Biochemist: A lone phenylalanine stands out at this helical site, the only aromatic residue there. The target is a bacterial DUF1640 domain-containing protein: MTEDAAFEQLQARLIAEQFSHTIDLLRKEIQSLQAEQQHSKQMADHRLLALESSIQDHETRLRSVTDGVTQFKVWSGLASGGSGIMAIVALIRSWLGG

The starting 81-residue minibinder is: MSKRERKEARRELIELLREAMSPLSPDVADVFTQNLSRQIDDVLDLIARAGLSDDIERRIYAILKRIIRRLAKPFSFISSS

The two are predicted to dock like this:
Amino acid sequence: MTEDAAFEQLQARLIAEQFSHTIDLLRKEIQSLQAEQQHSKQMADHRLLALESSIQDHETRLRSVTDGVTQFKVWSGLASGGSGIMAIVALIRSWLGG
Amino acid sequence: MSKRERKEARRELIELLREAMSPLSPDVADVFTQNLSRQIDDVLDLIARAGLSDDIERRIYAILKRIIRRLAKPFSFISSS
Repeated sequence: MTEDAAFEQLQARLIAEQFSHTIDLLRKEIQSLQAEQQHSKQMADHRLLALESSIQDHETRLRSVTDGVTQFKVWSGLASGGSGIMAIVALIRSWLGG
Repeated sequence: MSKRERKEARRELIELLREAMSPLSPDVADVFTQNLSRQIDDVLDLIARAGLSDDIERRIYAILKRIIRRLAKPFSFISSS
């Protein structure tokens, strides 16, 4: 596996983990809506609006990851590629480990 | 939503996911498409069982489409030079 392919896979995993976290939030909210359905349709609407806001926040975090990757590519072009890959691995480990 | 509508909605979601993954290497795209498709299917199963109104169910599908569409930008940044 080339270093570029390993880098691509690690970055894709980071983005997929953020997608998975967003999906988990959506799932939990749907479960909450199911439990509250007996009480109010207006509560269900309010929770969906709150979820839309959360998704917008998650998009901002995805843009932050994307911006970091773009900056890292510039740094890799200035520094040796090996050092750049180690920085990416460290960043992804930090993000995935929480 | 009818069973037909849910099947079409699922097909559309998976297609959007595949499009978002298209900038990636085929092997990488296949692995993540399969994993994320399974997560999408888990959500769709929950929606079907939740007994929510048709309006709310459709709004959740729209939110899910938006989440998937937003994957395309980060993935294209990974693959672009």

Structural biologist: That is target Phe19. Every structure and outcome here is computed, not measured. All changes are in the binder, and each design is compared with the parent, the best so far.

Biochemist: What do p.Arg59Asn and p.Ile68Leu do? Arg59 pairs with target Asp45 and lies against Leu48, while Ile68 contacts target Phe19.

Structural biologist: The design ranks worse, with no reliable placement on the target. Losing the salt bridge or reshaping the Phe19 contact could be responsible.

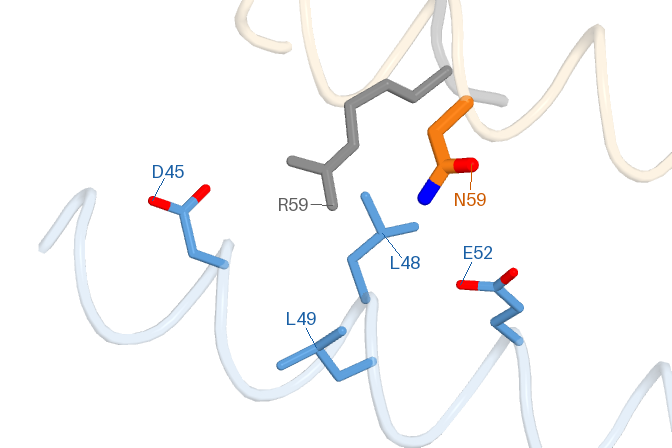
The p.Arg59Asn change near target Asp45 and Leu48, with the old side chain gray, the new one orange and target residues blue. Each close-up shows one of several predicted models, with close polar atoms joined by dashes; the text follows the consensus of the predictions, so the two can differ.

Biochemist: And p.Asn35Glu, where the asparagine has no consistent partner?

Structural biologist: It comes out ahead in the prediction and becomes the parent. Glu35 forms a salt bridge with target Arg13, which probably outweighs binder Ile67 losing target Ile23.

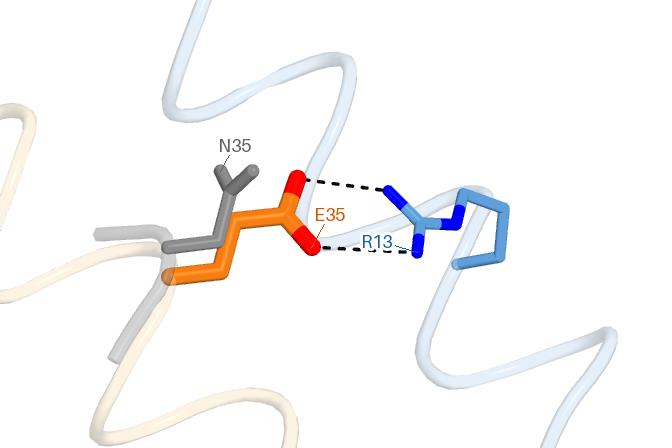
The p.Asn35Glu change beside target Arg13.

Biochemist: Loop residue Leu24 rests on target Glu8. What about p.Leu24Val?

Structural biologist: Far inferior by the score, and the model cannot settle on a complex. Valine is shorter and branches next to the backbone, so it may suit this loop poorly.

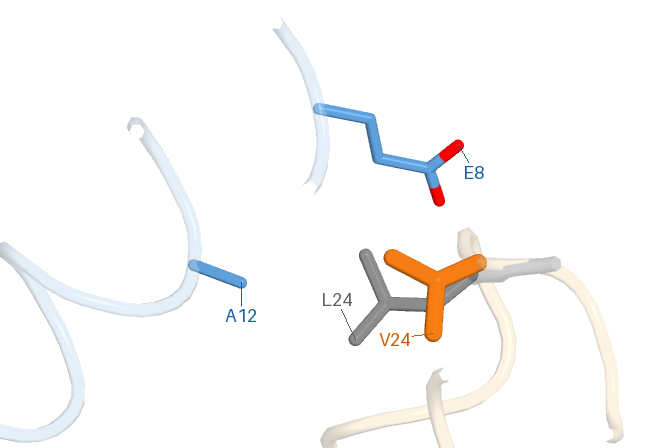
The p.Leu24Val change, overlaid on the parent's pose, near target Glu8 and Ala12.

Biochemist: Take p.Leu64Met, p.Ile67Phe and p.Phe75Glu. Leu64 grazes target Ile23 and Leu26, Ile67 meets Phe19 and Thr22, and Phe75 covers Ala12 and Ile15.

Structural biologist: Much less likely to bind, by the model, with no dependable pose. A charge against nonpolar residues or a ring crowding Phe19 might each explain it.

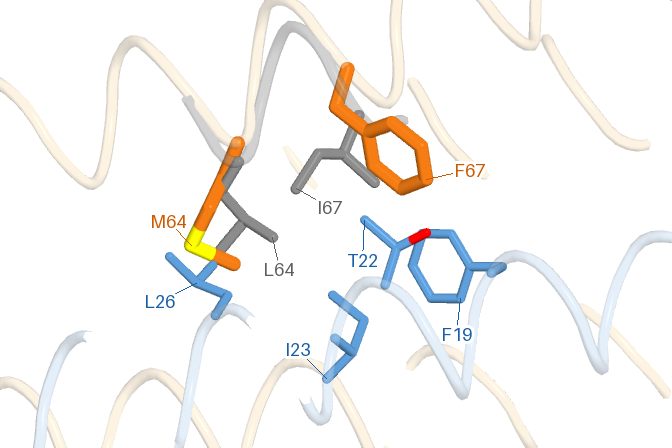
The p.Ile67Phe and p.Leu64Met changes, overlaid on the parent's pose, near target Phe19, Thr22, Ile23 and Leu26.

Biochemist: How about p.Glu35Asn, p.Val43Ala and p.Pro74Gln? The old residues touch target Arg13, Arg27 and Ile15, respectively.

Structural biologist: They rank about level, so the parent stays. The Arg13 bridge goes, as does binder Ser25's backbone hydrogen bond to target Glu8. Ala43 and Gln74 keep their partners, and Gln74 adds a hydrogen bond to target Gln18. Gains and losses may cancel.

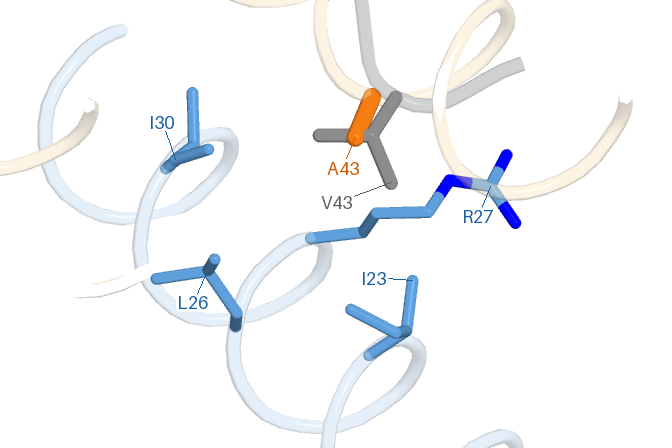
The p.Val43Ala change near target Ile23, Leu26, Arg27 and Ile30.

Biochemist: Consider p.Leu46Asp and p.Ser53Asp. Leu46 lies along target Arg27, Ile30 and Gln31, and Ser53 skims Gln37.

Structural biologist: This design is predicted to bind more tightly and is the new parent. Asp46 bridges to target Arg27, and Asp53 makes a backbone hydrogen bond to Gln37. These plausibly offset binder Arg49 now sitting near Arg27's like charge, though neither change can be credited alone.

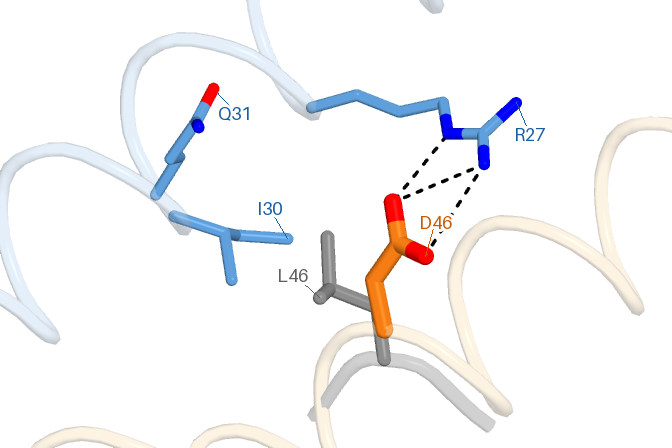
The p.Leu46Asp change near target Arg27, Ile30 and Gln31.

Biochemist: And p.Val31Gln with p.Phe32His? Val31 has no regular contact, while Phe32 spans target Gln9, Ala12, Arg13 and Ala16.

Structural biologist: It comes out behind in the prediction. Gln31 hydrogen-bonds to target Gln9, but His32 keeps only Ala12 and Arg13, and the Glu35 bridge disappears. The smaller, more polar ring probably covers this patch less well.

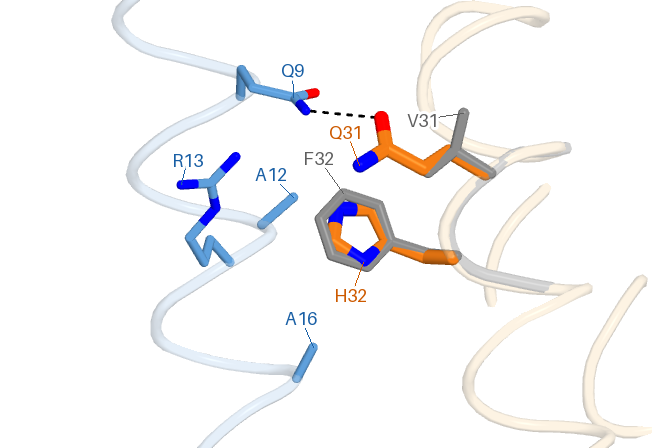
The p.Phe32His and p.Val31Gln changes near target Gln9, Ala12, Arg13 and Ala16, with the parent overlaid on the new pose.

Biochemist: What of p.Pro23Arg, p.Ile40Val and p.Pro74Gln? Pro23 has no fixed partner, Ile40 touches target Phe19, and Pro74 touches Ile15.

Structural biologist: Superior by the score, so all three carry forward. Arg23 stays unengaged, Val40 keeps Phe19, and Gln74 holds Ile15 while hydrogen-bonding to target Gln18. That bond may help, as may removing prolines from helices, but the contributions can't be separated.

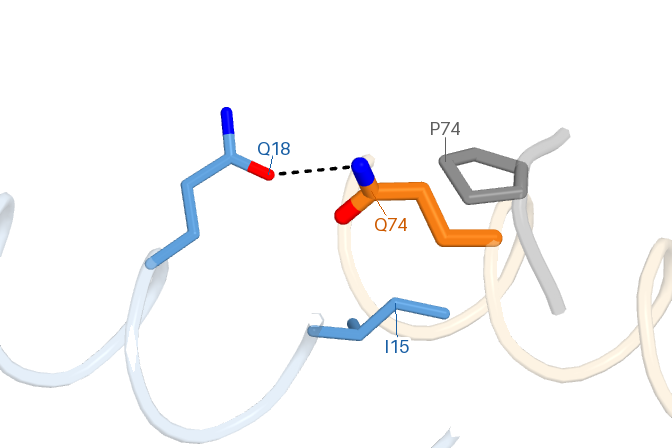
The p.Pro74Gln change beside target Ile15 and Gln18.

Biochemist: Arg70 has no lasting target contact in this parent. Does p.Arg70Asn matter?

Structural biologist: The ranking is essentially unchanged, and the parent stays. Asn70 finds no partner either, which likely explains it.

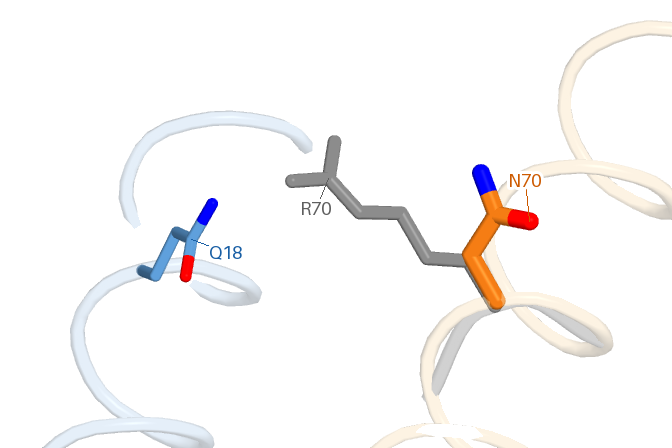
The p.Arg70Asn change near target Gln18.

Biochemist: And p.Ile78Thr, where the isoleucine sits on target Gln11, Ala12 and Ile15?

Structural biologist: About even by the score, so it isn't kept. Thr78 retains only Gln11, suggesting that nonpolar contact at this edge is dispensable.

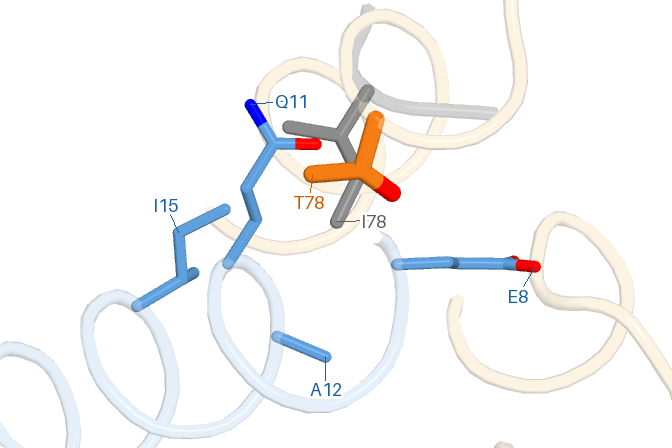
The p.Ile78Thr change near target Glu8, Gln11, Ala12 and Ile15.

Biochemist: Ala50 abuts target Gln34, and Ile60 meets target Ile30. What happens with p.Ala50Tyr and p.Ile60Phe?

Structural biologist: The design falls far behind in the prediction, with no trustworthy arrangement. Either ring might be too bulky to let the helices meet.

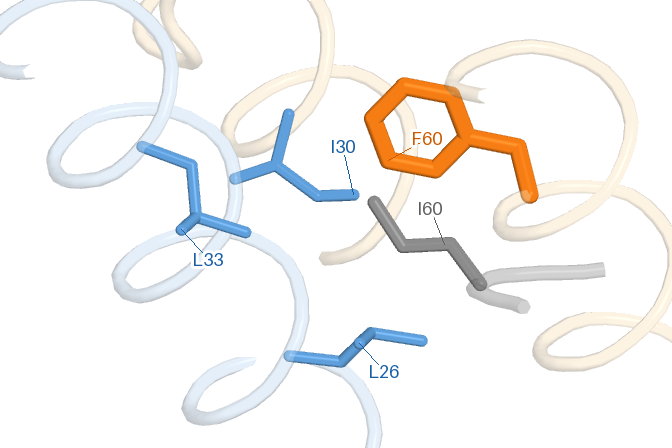
The p.Ile60Phe change, overlaid on the parent's pose, near target Leu26, Ile30 and Leu33.

Biochemist: Now p.Leu36Val, p.Leu52Asp and p.Leu64Ala. Leu36 contacts target Ala16 and Phe19, Leu52 contacts Leu33 and Gln34, and Leu64 contacts Leu26.

Structural biologist: It ranks far worse, and its placement is uncertain. Shrinking two leucines and charging another presumably strips away too much hydrophobic packing.

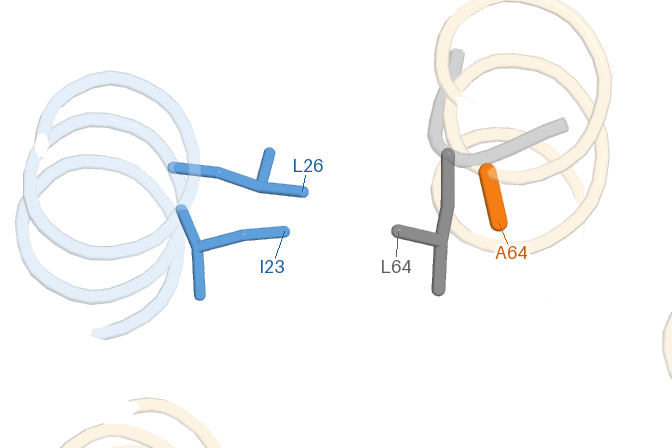
The p.Leu64Ala change, overlaid on the parent's pose, near target Ile23 and Leu26.

Biochemist: What about p.Ala50Val alone, at that contact with target Gln34?

Structural biologist: By the model, it is far less likely to bind, and no convincing pose emerges. There seems to be little room beyond a methyl group, which would fit the tyrosine result too.

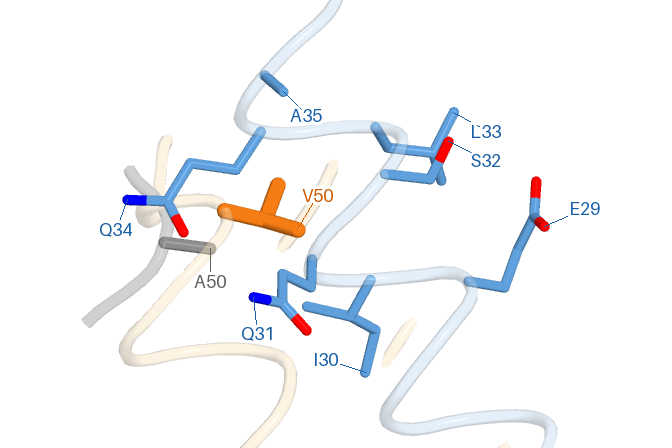
The p.Ala50Val change, overlaid on the parent's pose, near target Ile30, Leu33 and Gln34.

Biochemist: And p.Leu52His with p.Ile67Asn? Leu52 leans on target Leu33 and Gln34, and Ile67 on Phe19 and Thr22.

Structural biologist: Predicted to bind much more weakly. His52 only brushes target Gln37, and Asn67 keeps just Phe19. Despite some new contacts elsewhere, binder Ile47 loses target Ile30, and the loop's backbone bonds to Gln37 vanish. Leu52 may hold that loop in place, though the asparagine could share the blame.

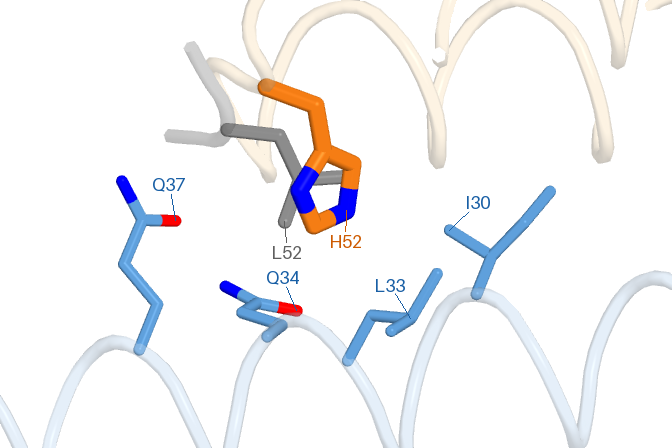
The p.Leu52His change near target Ile30, Leu33, Gln34 and Gln37.

Biochemist: How do p.Leu24Phe, p.Ile63Glu and p.Leu64Met fare? Leu24 now sits on target Ala12, Ile63 is marginally near target Leu26, and Leu64 presses on it.

Structural biologist: They are inferior by the score. Phe24 reaches target Glu8 and Ala12, Glu63 has no stable partner, and Met64 keeps Leu26. Binder Val28 loses target Glu8 and Gln9, perhaps displaced by the ring, but contacts form elsewhere and the cause is unclear.

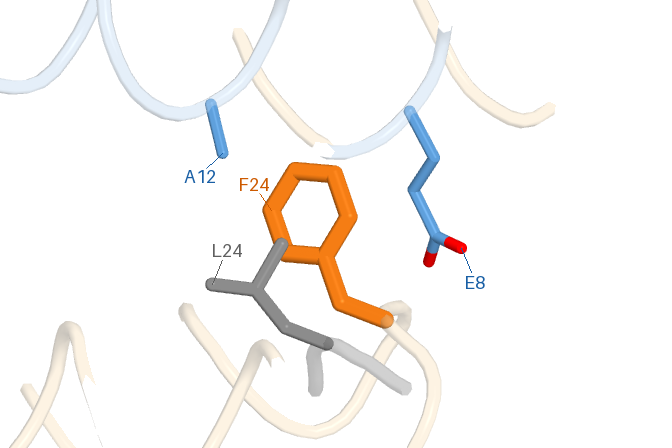
The p.Leu24Phe change beside target Glu8 and Ala12.

Biochemist: Take p.Val31Glu, p.Gln39Ala and p.Val43Ala. Val31 hardly reaches target Gln9, Gln39 hydrogen-bonds to Ser20, and Val43 touches Leu26 and Arg27.

Structural biologist: The prediction puts it level with the parent, which stays. Glu31 hydrogen-bonds to target Gln9, Ala39 gives up Ser20, and Ala43 keeps only Arg27. The new bond may compensate, or the lost contacts may matter little.

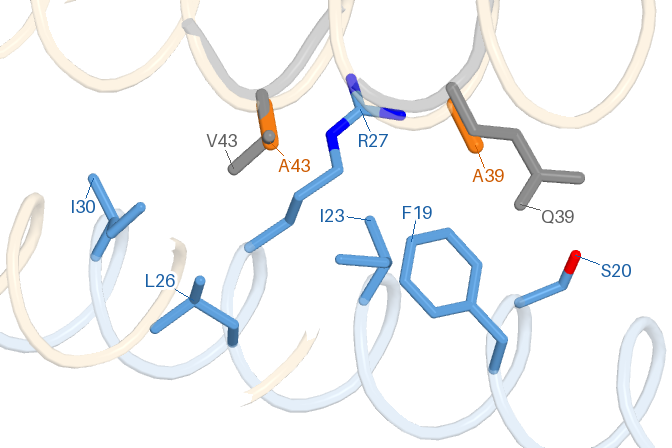
The p.Val43Ala and p.Gln39Ala changes near target Ser20, Ile23, Leu26 and Arg27.

Biochemist: And p.Arg70Asn with p.Ile78Val? Arg70 is unengaged, and Ile78 lies on target Gln11, Ala12 and Ile15.

Structural biologist: It ranks about the same and isn't adopted. Asn70 remains free, while Val78 trades target Ala12 for Glu8. Both positions again appear tolerant.

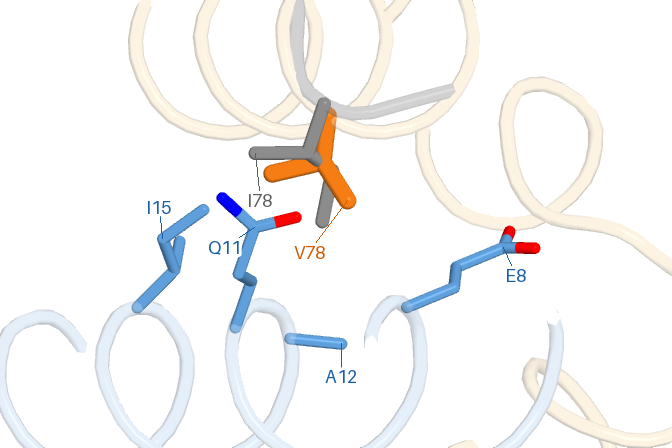
The p.Ile78Val change near target Glu8, Gln11, Ala12 and Ile15.

Biochemist: Which design is best overall?

Structural biologist: The one carrying p.Pro23Arg, p.Asn35Glu, p.Ile40Val, p.Leu46Asp, p.Ser53Asp and p.Pro74Gln. It ranks far better than the start, with a confidently predicted interface: MSKRERKEARRELIELLREAMSRLSPDVADVFTQELSRQVDDVLDDIARAGLDDDIERRIYAILKRIIRRLAKQFSFISSS

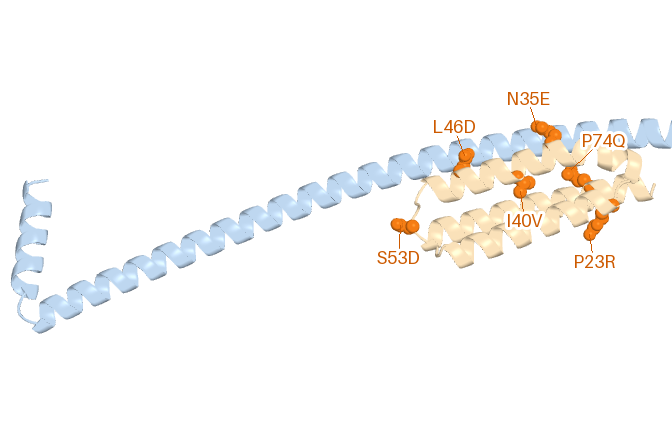
The whole final complex, with the target pale blue, the binder pale orange and side chains that differ from the start as orange spheres.

Biochemist: So what does this target want?

Structural biologist: The predictions favor a hydrophobic strip along its helix. Binder Leu36, Val40, Ile67, Ile68 and Leu71 surround target Phe19. Binder Leu24, Phe32 and Phe75 cover target Ala12, while binder Leu64, Ile60 and Leu52 meet target Leu26, Ile30 and Leu33.

At the margins, they favor binder Asp46 facing target Arg27, Gln74 reaching target Gln18, and loop backbone bonds to target Gln37. Glu35 helps when introduced, though its bridge to target Arg13 is absent from the final model. Binder positions 70 and 78 tolerate the smaller residues tried.

The clearest things to avoid are enlarging binder Ala50 and putting valine at 24. Polar residues or added bulk within the strip also look unfavorable, though that evidence comes from combined changes.